# Changing a minibinder against Venom CUB domain protein 5

Target, Venom CUB domain protein 5: MKVLLGLVLCSLISASFAQSHASALIRGMPVRRFFERWYPKGMPPFTDFTYTLNTTPDMVIELHCPAIYLFKPCSEYMFKIHDGDDVQVICETRKKFFYTSKSNTLSVQIITGKKPLKNCPKCSARPIKKT

Starting binder: NKLFKELMKLFTKYWDKMKSIFKKSDKSPLEKGEIFFRYRSKFTKIFSKYRQPIRNGGDFSLEDAKKELDELIEEVEKEV

In silico complex, binder last:
């Protein structure tokens, strides 16, 4: 038991320091602004950050981003949505963006080049029932 | 912050150097793109490693960061 708990704690600590990512469990209330607080204002340069969203097995996740602002080129600035094996890559500014996951988990990834983004993507996620 | 500005100057210089190596390569655009994504990942991990002490009030060495970046550039030059 203690060894198993230690391994789990070490694994979580290691993932937190080795990669820039976070996660949240969505139960009822939407998760909002999960890209905020990274830089005084916006996303830092030279970043590869992933936010993983989970909900209960009977639900899926609706992602809403009022705006996603990106610079060119696509190889350096991307917003990626990972829905299991499906990856949607966004390389241009999008407004009123909606995405609904196929399962109870969804990851969103922001990648930046040498310019910091002036604004974090303003995204929120909420659980919805499968249809 | 002076320390953060020095970090940014160093990493911007090496980012541009890496891109220049890829631009000069005769490999296909598809192959260059695949290789670039691997090395940008390594580059961002190095940046994160040295940026974290600044955020957390820790200490770091610009000389150590430069050494890691030089090693990365050597790898890029050999592969690209």
């Amino acid at each position: 038991m203690k060894v198993l708990l230690g391994l789990v704690l070490c694994s979580l600590i290691s993932a937190s320091f080795a990669q820039s990512h976070a996660s949240a469990l969505i139960r009822g209330m939407p998760v909002r602004r999960f890209f905020e607080r990274w830089y005084p204002k916006g996303m830092p340069p030279f970043t590869d950050f992933t936010y993983t969203l989970n909900t209960t097995p009977d639900m899926v996740i609706e992602l809403h981003c009022p705006a996603i602002y990106l610079f060119k080129p696509c190889s350096e600035y991307m917003f990626k949505i990972h829905d299991g094996d499906d990856v949607q890559v966004i390389c241009e500014t999008r407004k009123k963006f909606f995405y609904t996951s196929k399962s109870n988990t969804l990851s969103v990834q922001i990648i930046t080049g040498k310019k910091p983004l002036k604004n974090c993507p303003k995204c929120s996620a909420r659980p919805i029932k499968k249809t | 912050n002076k320390l953060f500005k020095e970090l940014m100057k160093l990493f911007t210089k090496y980012w541009d150097k890496m891109k220049s190596i890829f631009k000069k390569s005769d490999k296909s655009p598809l192959e260059k793109g695949e290789i670039f994504f691997r090395y940008r990942s390594k580059f961002t991990k190095i940046f994160s490693k040295y940026r974290q002490p600044i955020r957390n009030g820790g200490d770091f060495s610009l000389e150590d960061a430069k050494k890691e970046l030089d090693e990365l550039i050597e790898e890029v030059e050999k592969e690209v």

Nothing here is measured in a lab: all structures and outcomes are computed predictions.

## Aromatic contacts on both helices

Q: Trial 1 makes F37Y and F43R in the binder's helix 2, where F37 rests on target M78 and F43 on target F46. Would this variant be preferred over the current lead, the starting binder?

A: No, the lead is predicted to bind far better. The variant cannot be placed reliably. Adding a hydroxyl and a charge may spoil two nonpolar contacts, though their effects cannot be separated.

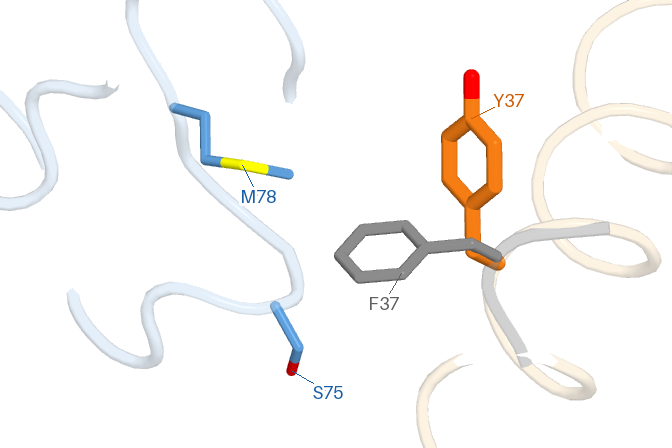
F37Y near target S75 and M78, overlaid on the earlier pose, with the old side chain gray, the new one orange and target residues blue. These views use one predicted model apiece and draw its polar contacts as dashes; the discussion ignores those that don't recur across predictions.

Q: Trial 2 makes F36N, replacing a helix 2 ring that lies against target S75. Keep, cut or indifferent?

A: Cut; predicted binding worsens sharply. No dependable pose emerges. Small, polar asparagine probably cannot supply the ring's packing surface.

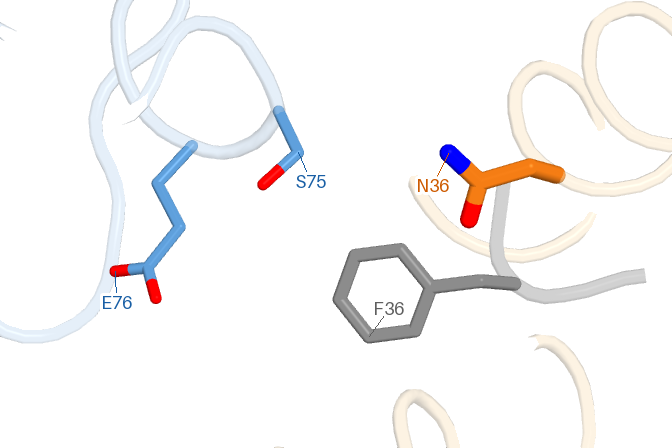
F36N near target S75 and E76.

Q: Trial 3 makes M8Y in helix 1, where methionine touches target P45 and F46. Does it strengthen the modelled hold?

A: Yes, predicted binding strengthens, and M8Y joins the lead. In a shifted pose, Y8 keeps both contacts and hydrogen-bonds to the backbone of target K114. Tyrosine likely suits this spot because its ring covers nonpolar surface while its hydroxyl reaches a polar partner.

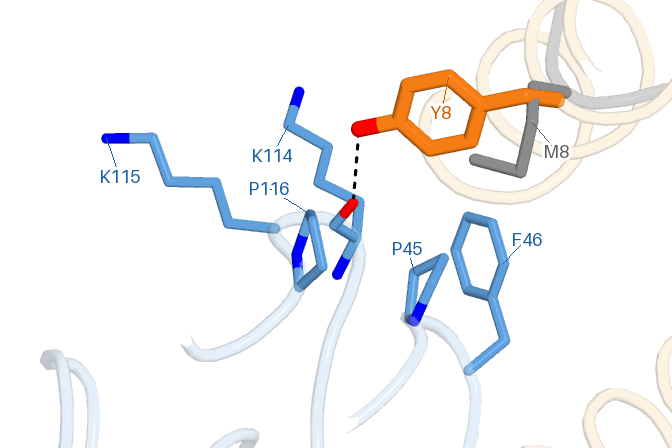
M8Y among target P45, F46 and K114.

Q: Trial 4 makes F47T in helix 2, where phenylalanine also covers target P45 and F46. Could you check whether the target gets a stronger partner?

A: No, a weaker one is predicted. The pose moves, and threonine still touches target F46 but leaves P45. It hydrogen-bonds to the F46 backbone, while binder R51 gains bonds to the backbones of both residues. These additions apparently cannot repay the lost ring.

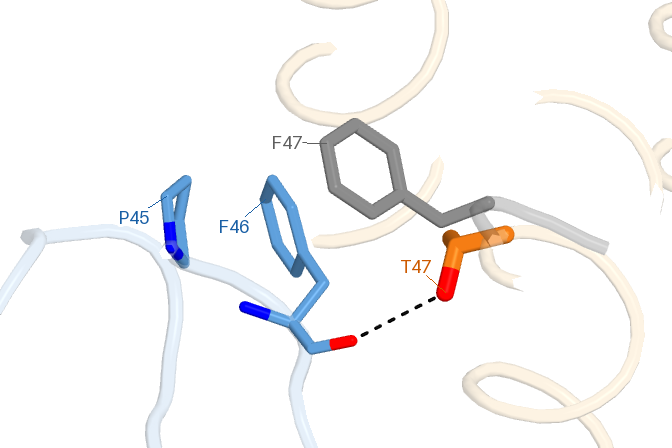
F47T beside target P45 and F46.

## The middle of helix 2

Q: Trial 5 makes R40T. Binder R40 hydrogen-bonds to the backbones of target E76 and T112 and leans on I111. Would the variant be preferred?

A: No, the current lead binds far better in the prediction. The variant has no trustworthy placement. Threonine probably lacks the reach and the multiple hydrogen-bond donors needed to bridge two stretches of backbone.

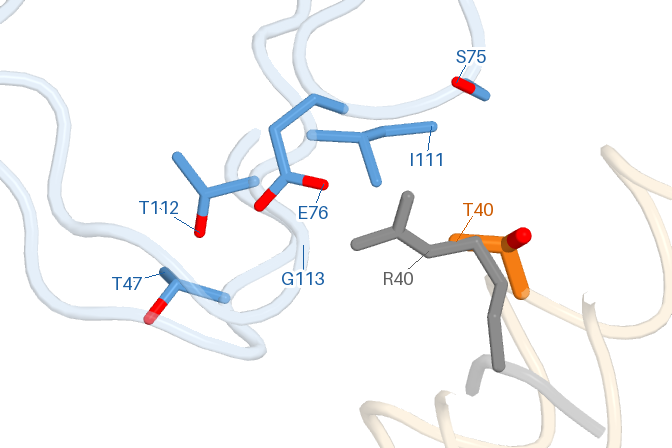
R40T near target E76, I111 and T112.

Q: Trial 6 pairs R40L, replacing the same bridging arginine, with T44S, where the binder's threonine touches target F46 and T47. What is the call?

A: Cut; predicted binding falls steeply. The pose is again uncertain. Leucine's side chain cannot hydrogen-bond, so losing arginine could explain the result, leaving T44S unjudged.

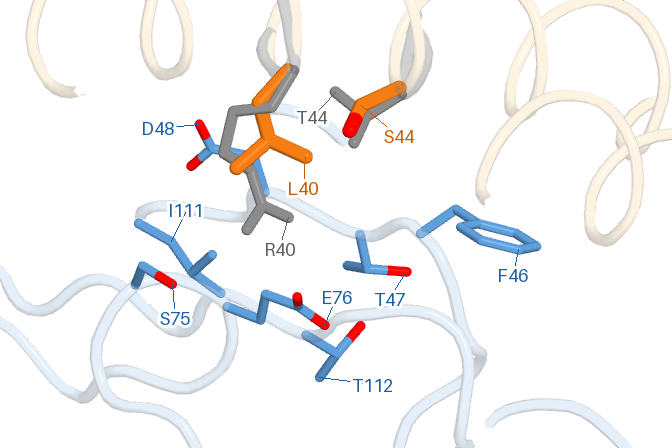
R40L and T44S overlaid on the earlier pose, near target F46, T47, E76 and T112.

Q: Trial 7 combines F36M and F43Y. In the current lead, F36 only grazes target S75, while F43 sits against target F46. Does the modelled hold tighten?

A: No, it is predicted to get much weaker. The binder shifts, with Y43 still on target F46 and M36 making no lasting contact. Losing the ring at 36 would fit trial 2, but the added hydroxyl at 43 may also cost something.

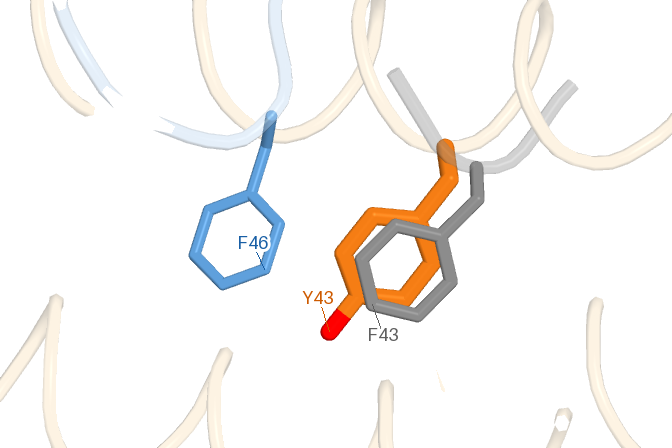
F43Y beside target F46.

## Chain ends and charged contacts

Q: Trial 8 makes N1V at the binder's first residue, which has no persistent target contact. Is this expected to be a stronger partner?

A: No, predicted binding is weaker. Valine makes no regular contact either, so the contacts do not explain the loss.

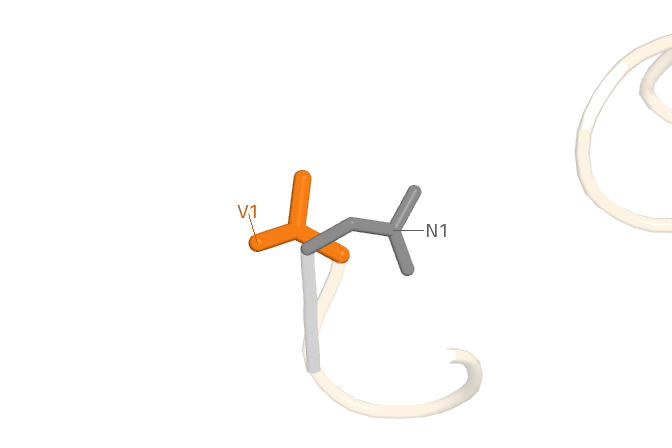
N1V, with the old binder overlaid on the new pose and no target residue close enough to draw.

Q: Trial 9 makes R40M and F43V. R40 links target E76, I111 and T112, and F43 contacts target F46. Would this pair be preferred over the current lead?

A: No, the prediction strongly favors the lead. The variant finds no convincing pose. Methionine offers length without arginine's donors, and valine offers less surface than a ring, so both changes may contribute.

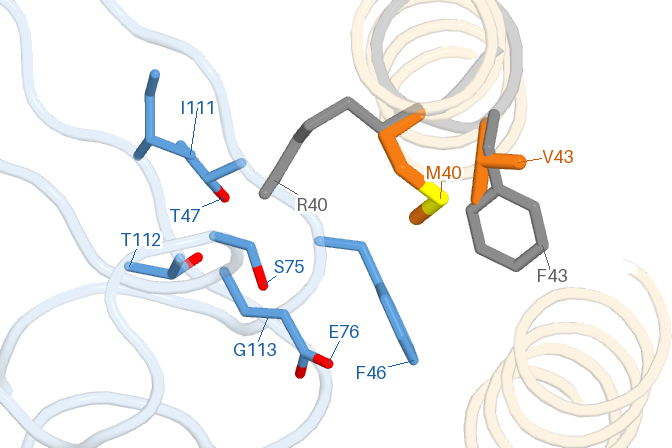
R40M and F43V overlaid on the earlier pose, near target F46, E76, I111 and T112.

Q: Trial 10 makes D16Q in helix 1, where aspartate forms a salt bridge with target K114. Keep, cut or indifferent?

A: Cut; computed binding worsens greatly. Q16 merely brushes the lysine. A neutral amide cannot form the salt bridge, which suggests that negative charge matters here.

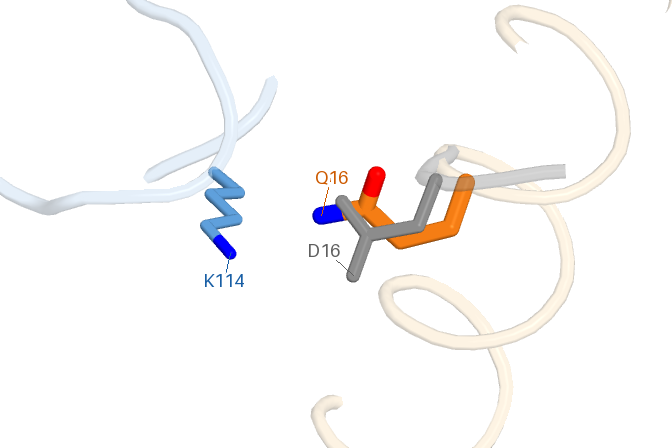
D16Q beside target K114.

Q: Trial 11 combines R40T with V80A. R40 contacts target E76, I111 and T112, while V80, the binder's last residue, has no stable target contact. Does the modelled hold strengthen?

A: No, predicted binding gets far weaker. The pose is unresolved, as with R40T alone. Losing arginine seems sufficient, and V80A brings no rescue.

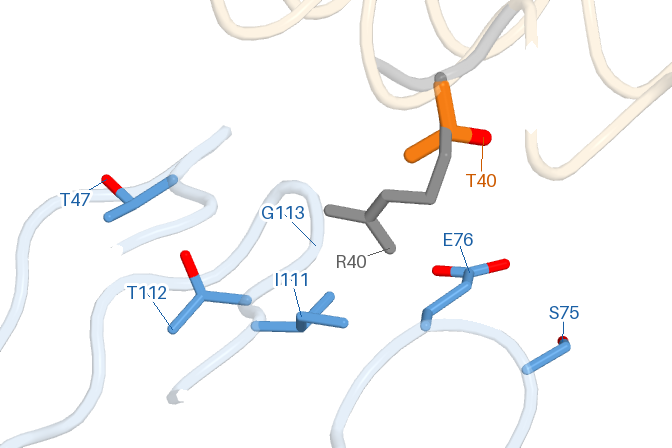
R40T overlaid on the earlier pose, near target E76, I111 and T112.

## Facing target S75, M78 and their neighbors

Q: Trial 12 makes F36W and K45A in helix 2. F36 skims target S75, and K45 has no consistent target contact. Does the target get a stronger partner?

A: Yes, a stronger one is predicted, and both changes enter the lead. The pose adjusts, W36 hydrogen-bonds to the backbone of target S75, and A45 lightly touches target Q19. Tryptophan keeps an aromatic surface and adds an NH donor, a plausible benefit, although neither change is tested alone.

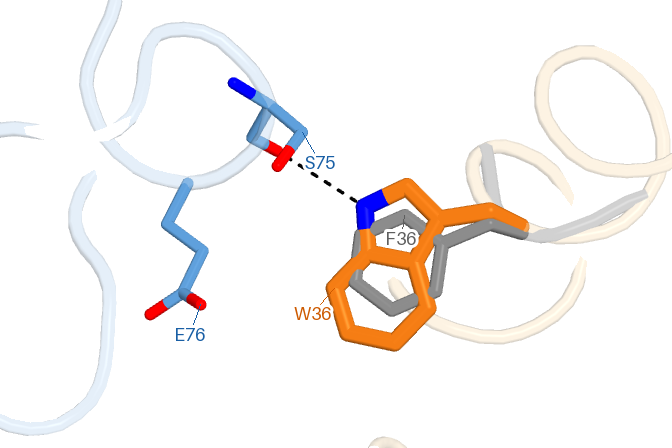
F36W near target S75 and E76, with the old binder overlaid on the new pose.

Q: Trial 13 makes F37S and F43Q. Binder F37 now covers target S75 and M78, and F43 still meets target F46. Would the variant be preferred?

A: No, the current lead is expected to bind far better. S37 loses contact, and Q43 hardly reaches target F46. Both polar replacements give up nonpolar packing, the likely cost.

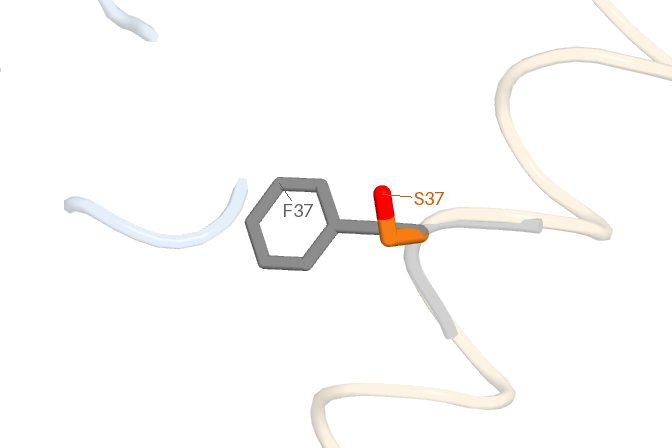
F37S, with the old binder overlaid on the new pose and no target residue close enough to draw.

Q: Trial 14 makes K19G and F37H. Helix 1's K19 lies against target E76 in a salt bridge, and F37 touches target S75 and M78. What is the call?

A: Cut; predicted binding worsens. Neither new residue maintains a target contact. Glycine removes the charge and may loosen the helix, while histidine is a smaller, more polar ring. Either could be responsible.

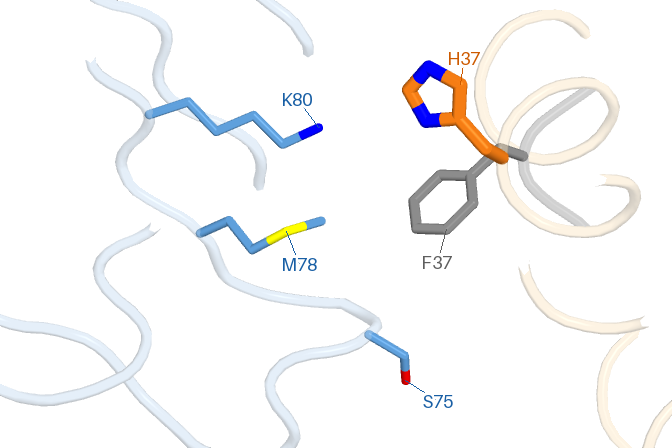
F37H near target S75, M78 and K80.

## Around target F46 and K114

Q: Trial 15 makes D16E and F43V. Binder D16 pairs with target K114, and F43 rests on target F46. Does the modelled hold strengthen?

A: No, predicted binding weakens sharply. E16 keeps the salt bridge and lies along the lysine, while V43 scarcely meets target F46. The lost ring is the likelier cause, though the longer acid is not cleared.

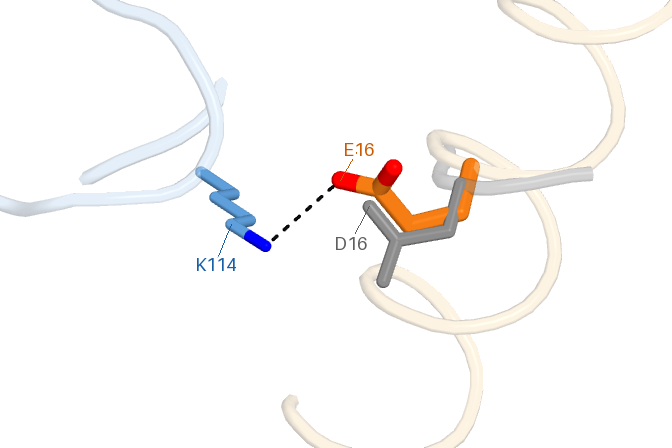
D16E beside target K114.

Q: Trial 16 makes F37L and F47E. Binder F37 contacts target S75 and M78, and F47 spans target P45 and F46. Is this a stronger partner?

A: No, a much weaker one is predicted. L37 falls out of contact, and E47 retains only target F46. Leucine may be too short, and glutamate probably suits this nonpolar patch poorly.

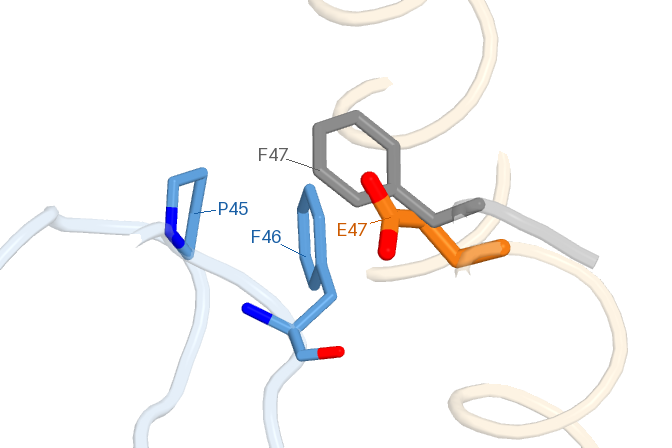
F47E beside target P45 and F46.

Q: Trial 17 makes T12S and T44S. T12 in helix 1 grazes target F46 and K114, while T44 in helix 2 touches target F46 and T47. Would the variant be preferred?

A: Yes, it is predicted to bind better, and both serines join the lead. S12 settles against target K114. S44 hydrogen-bonds to the backbone of target F46 and contacts T47 and D48, although binder R40 loses its bonds to the backbones of target S75 and E76. Removing two methyl groups may allow a closer fit, but the credit cannot be divided. The result also points toward R40L as the problem in trial 6.

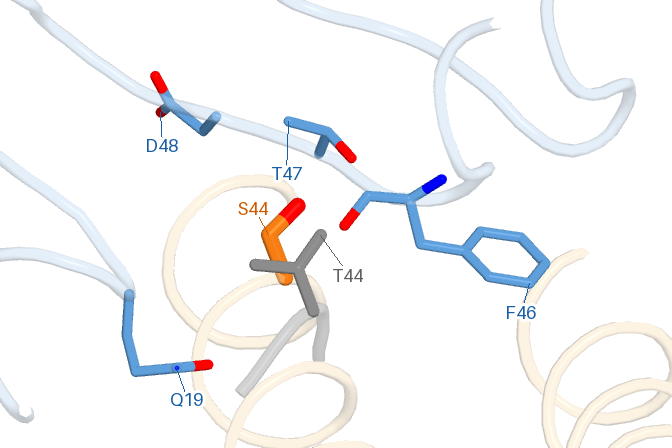
T44S near target F46, T47 and D48.

Q: Trial 18 makes F37L and S44Q. Binder F37 covers target S75 and M78, while S44 bonds to the backbone of target F46 and touches T47 and D48. Keep, cut or indifferent?

A: Cut; predicted binding worsens. The pose shifts and L37 again loses contact. Q44 touches target F46 and T47 and bonds to the backbones of T47 and T112. Binder R40 loses its bonds to those same backbones, regaining one to target S75, and binder S41 loses its bond to target D48. Glutamine may displace arginine from its partners, though F37L could also explain the decline.

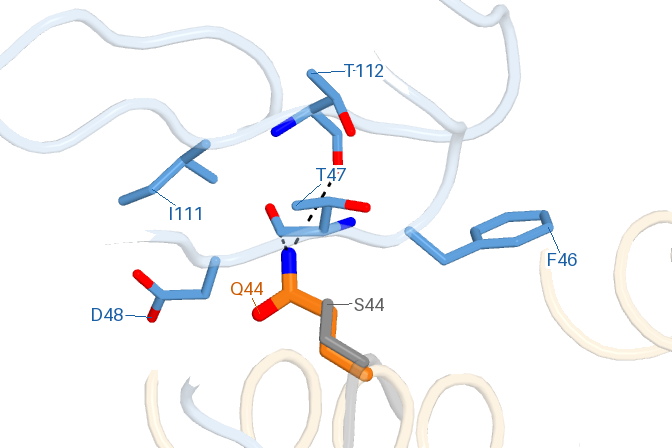
S44Q among target F46, T47, D48 and T112.

## What this target wants from a binder

The best design comes from trial 17 and carries M8Y, T12S, F36W, T44S and K45A. It has a confidently modelled interface and is predicted to bind far better than the start.

Final binder: NKLFKELYKLFSKYWDKMKSIFKKSDKSPLEKGEIWFRYRSKFSAIFSKYRQPIRNGGDFSLEDAKKELDELIEEVEKEV

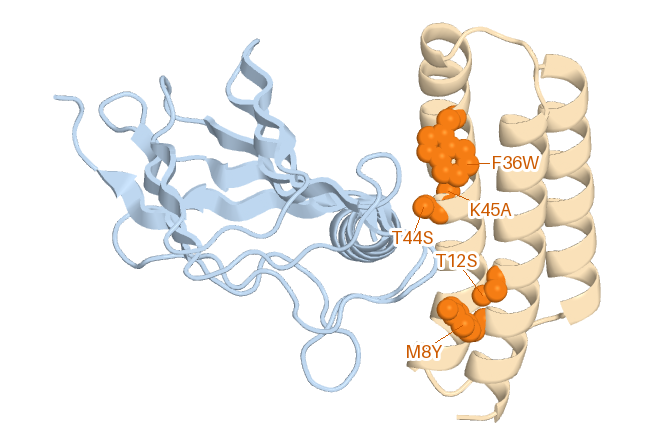
The final complex, with the target pale blue, the binder pale orange and side chains that differ from the start as orange spheres.

The predictions favor an aromatic cluster around target F46, formed by binder Y8, F11, W15, F43 and F47, with Y8 also bonding to the backbone of target K114. Near target S75 and M78, they favor a large aromatic at binder position 36 and phenylalanine at 37. The evidence at 37 and 43 comes entirely from paired changes, and F11 and W15 are never varied.

Around this cluster, the predictions favor arginine at 40 to bridge target backbones, an acid at 16 for target K114 and, less certainly, lysine at 19 for target E76. Small serines at 12 and 44 are favored as a pair. Binder R51 and R55 add modelled salt bridges to target E36, also untested.

The predictions argue against replacing R40, neutralizing D16, or exchanging the interface rings for smaller or charged side chains. Extra hydrogen bonds offer little when they come at the expense of aromatic packing or existing bonds.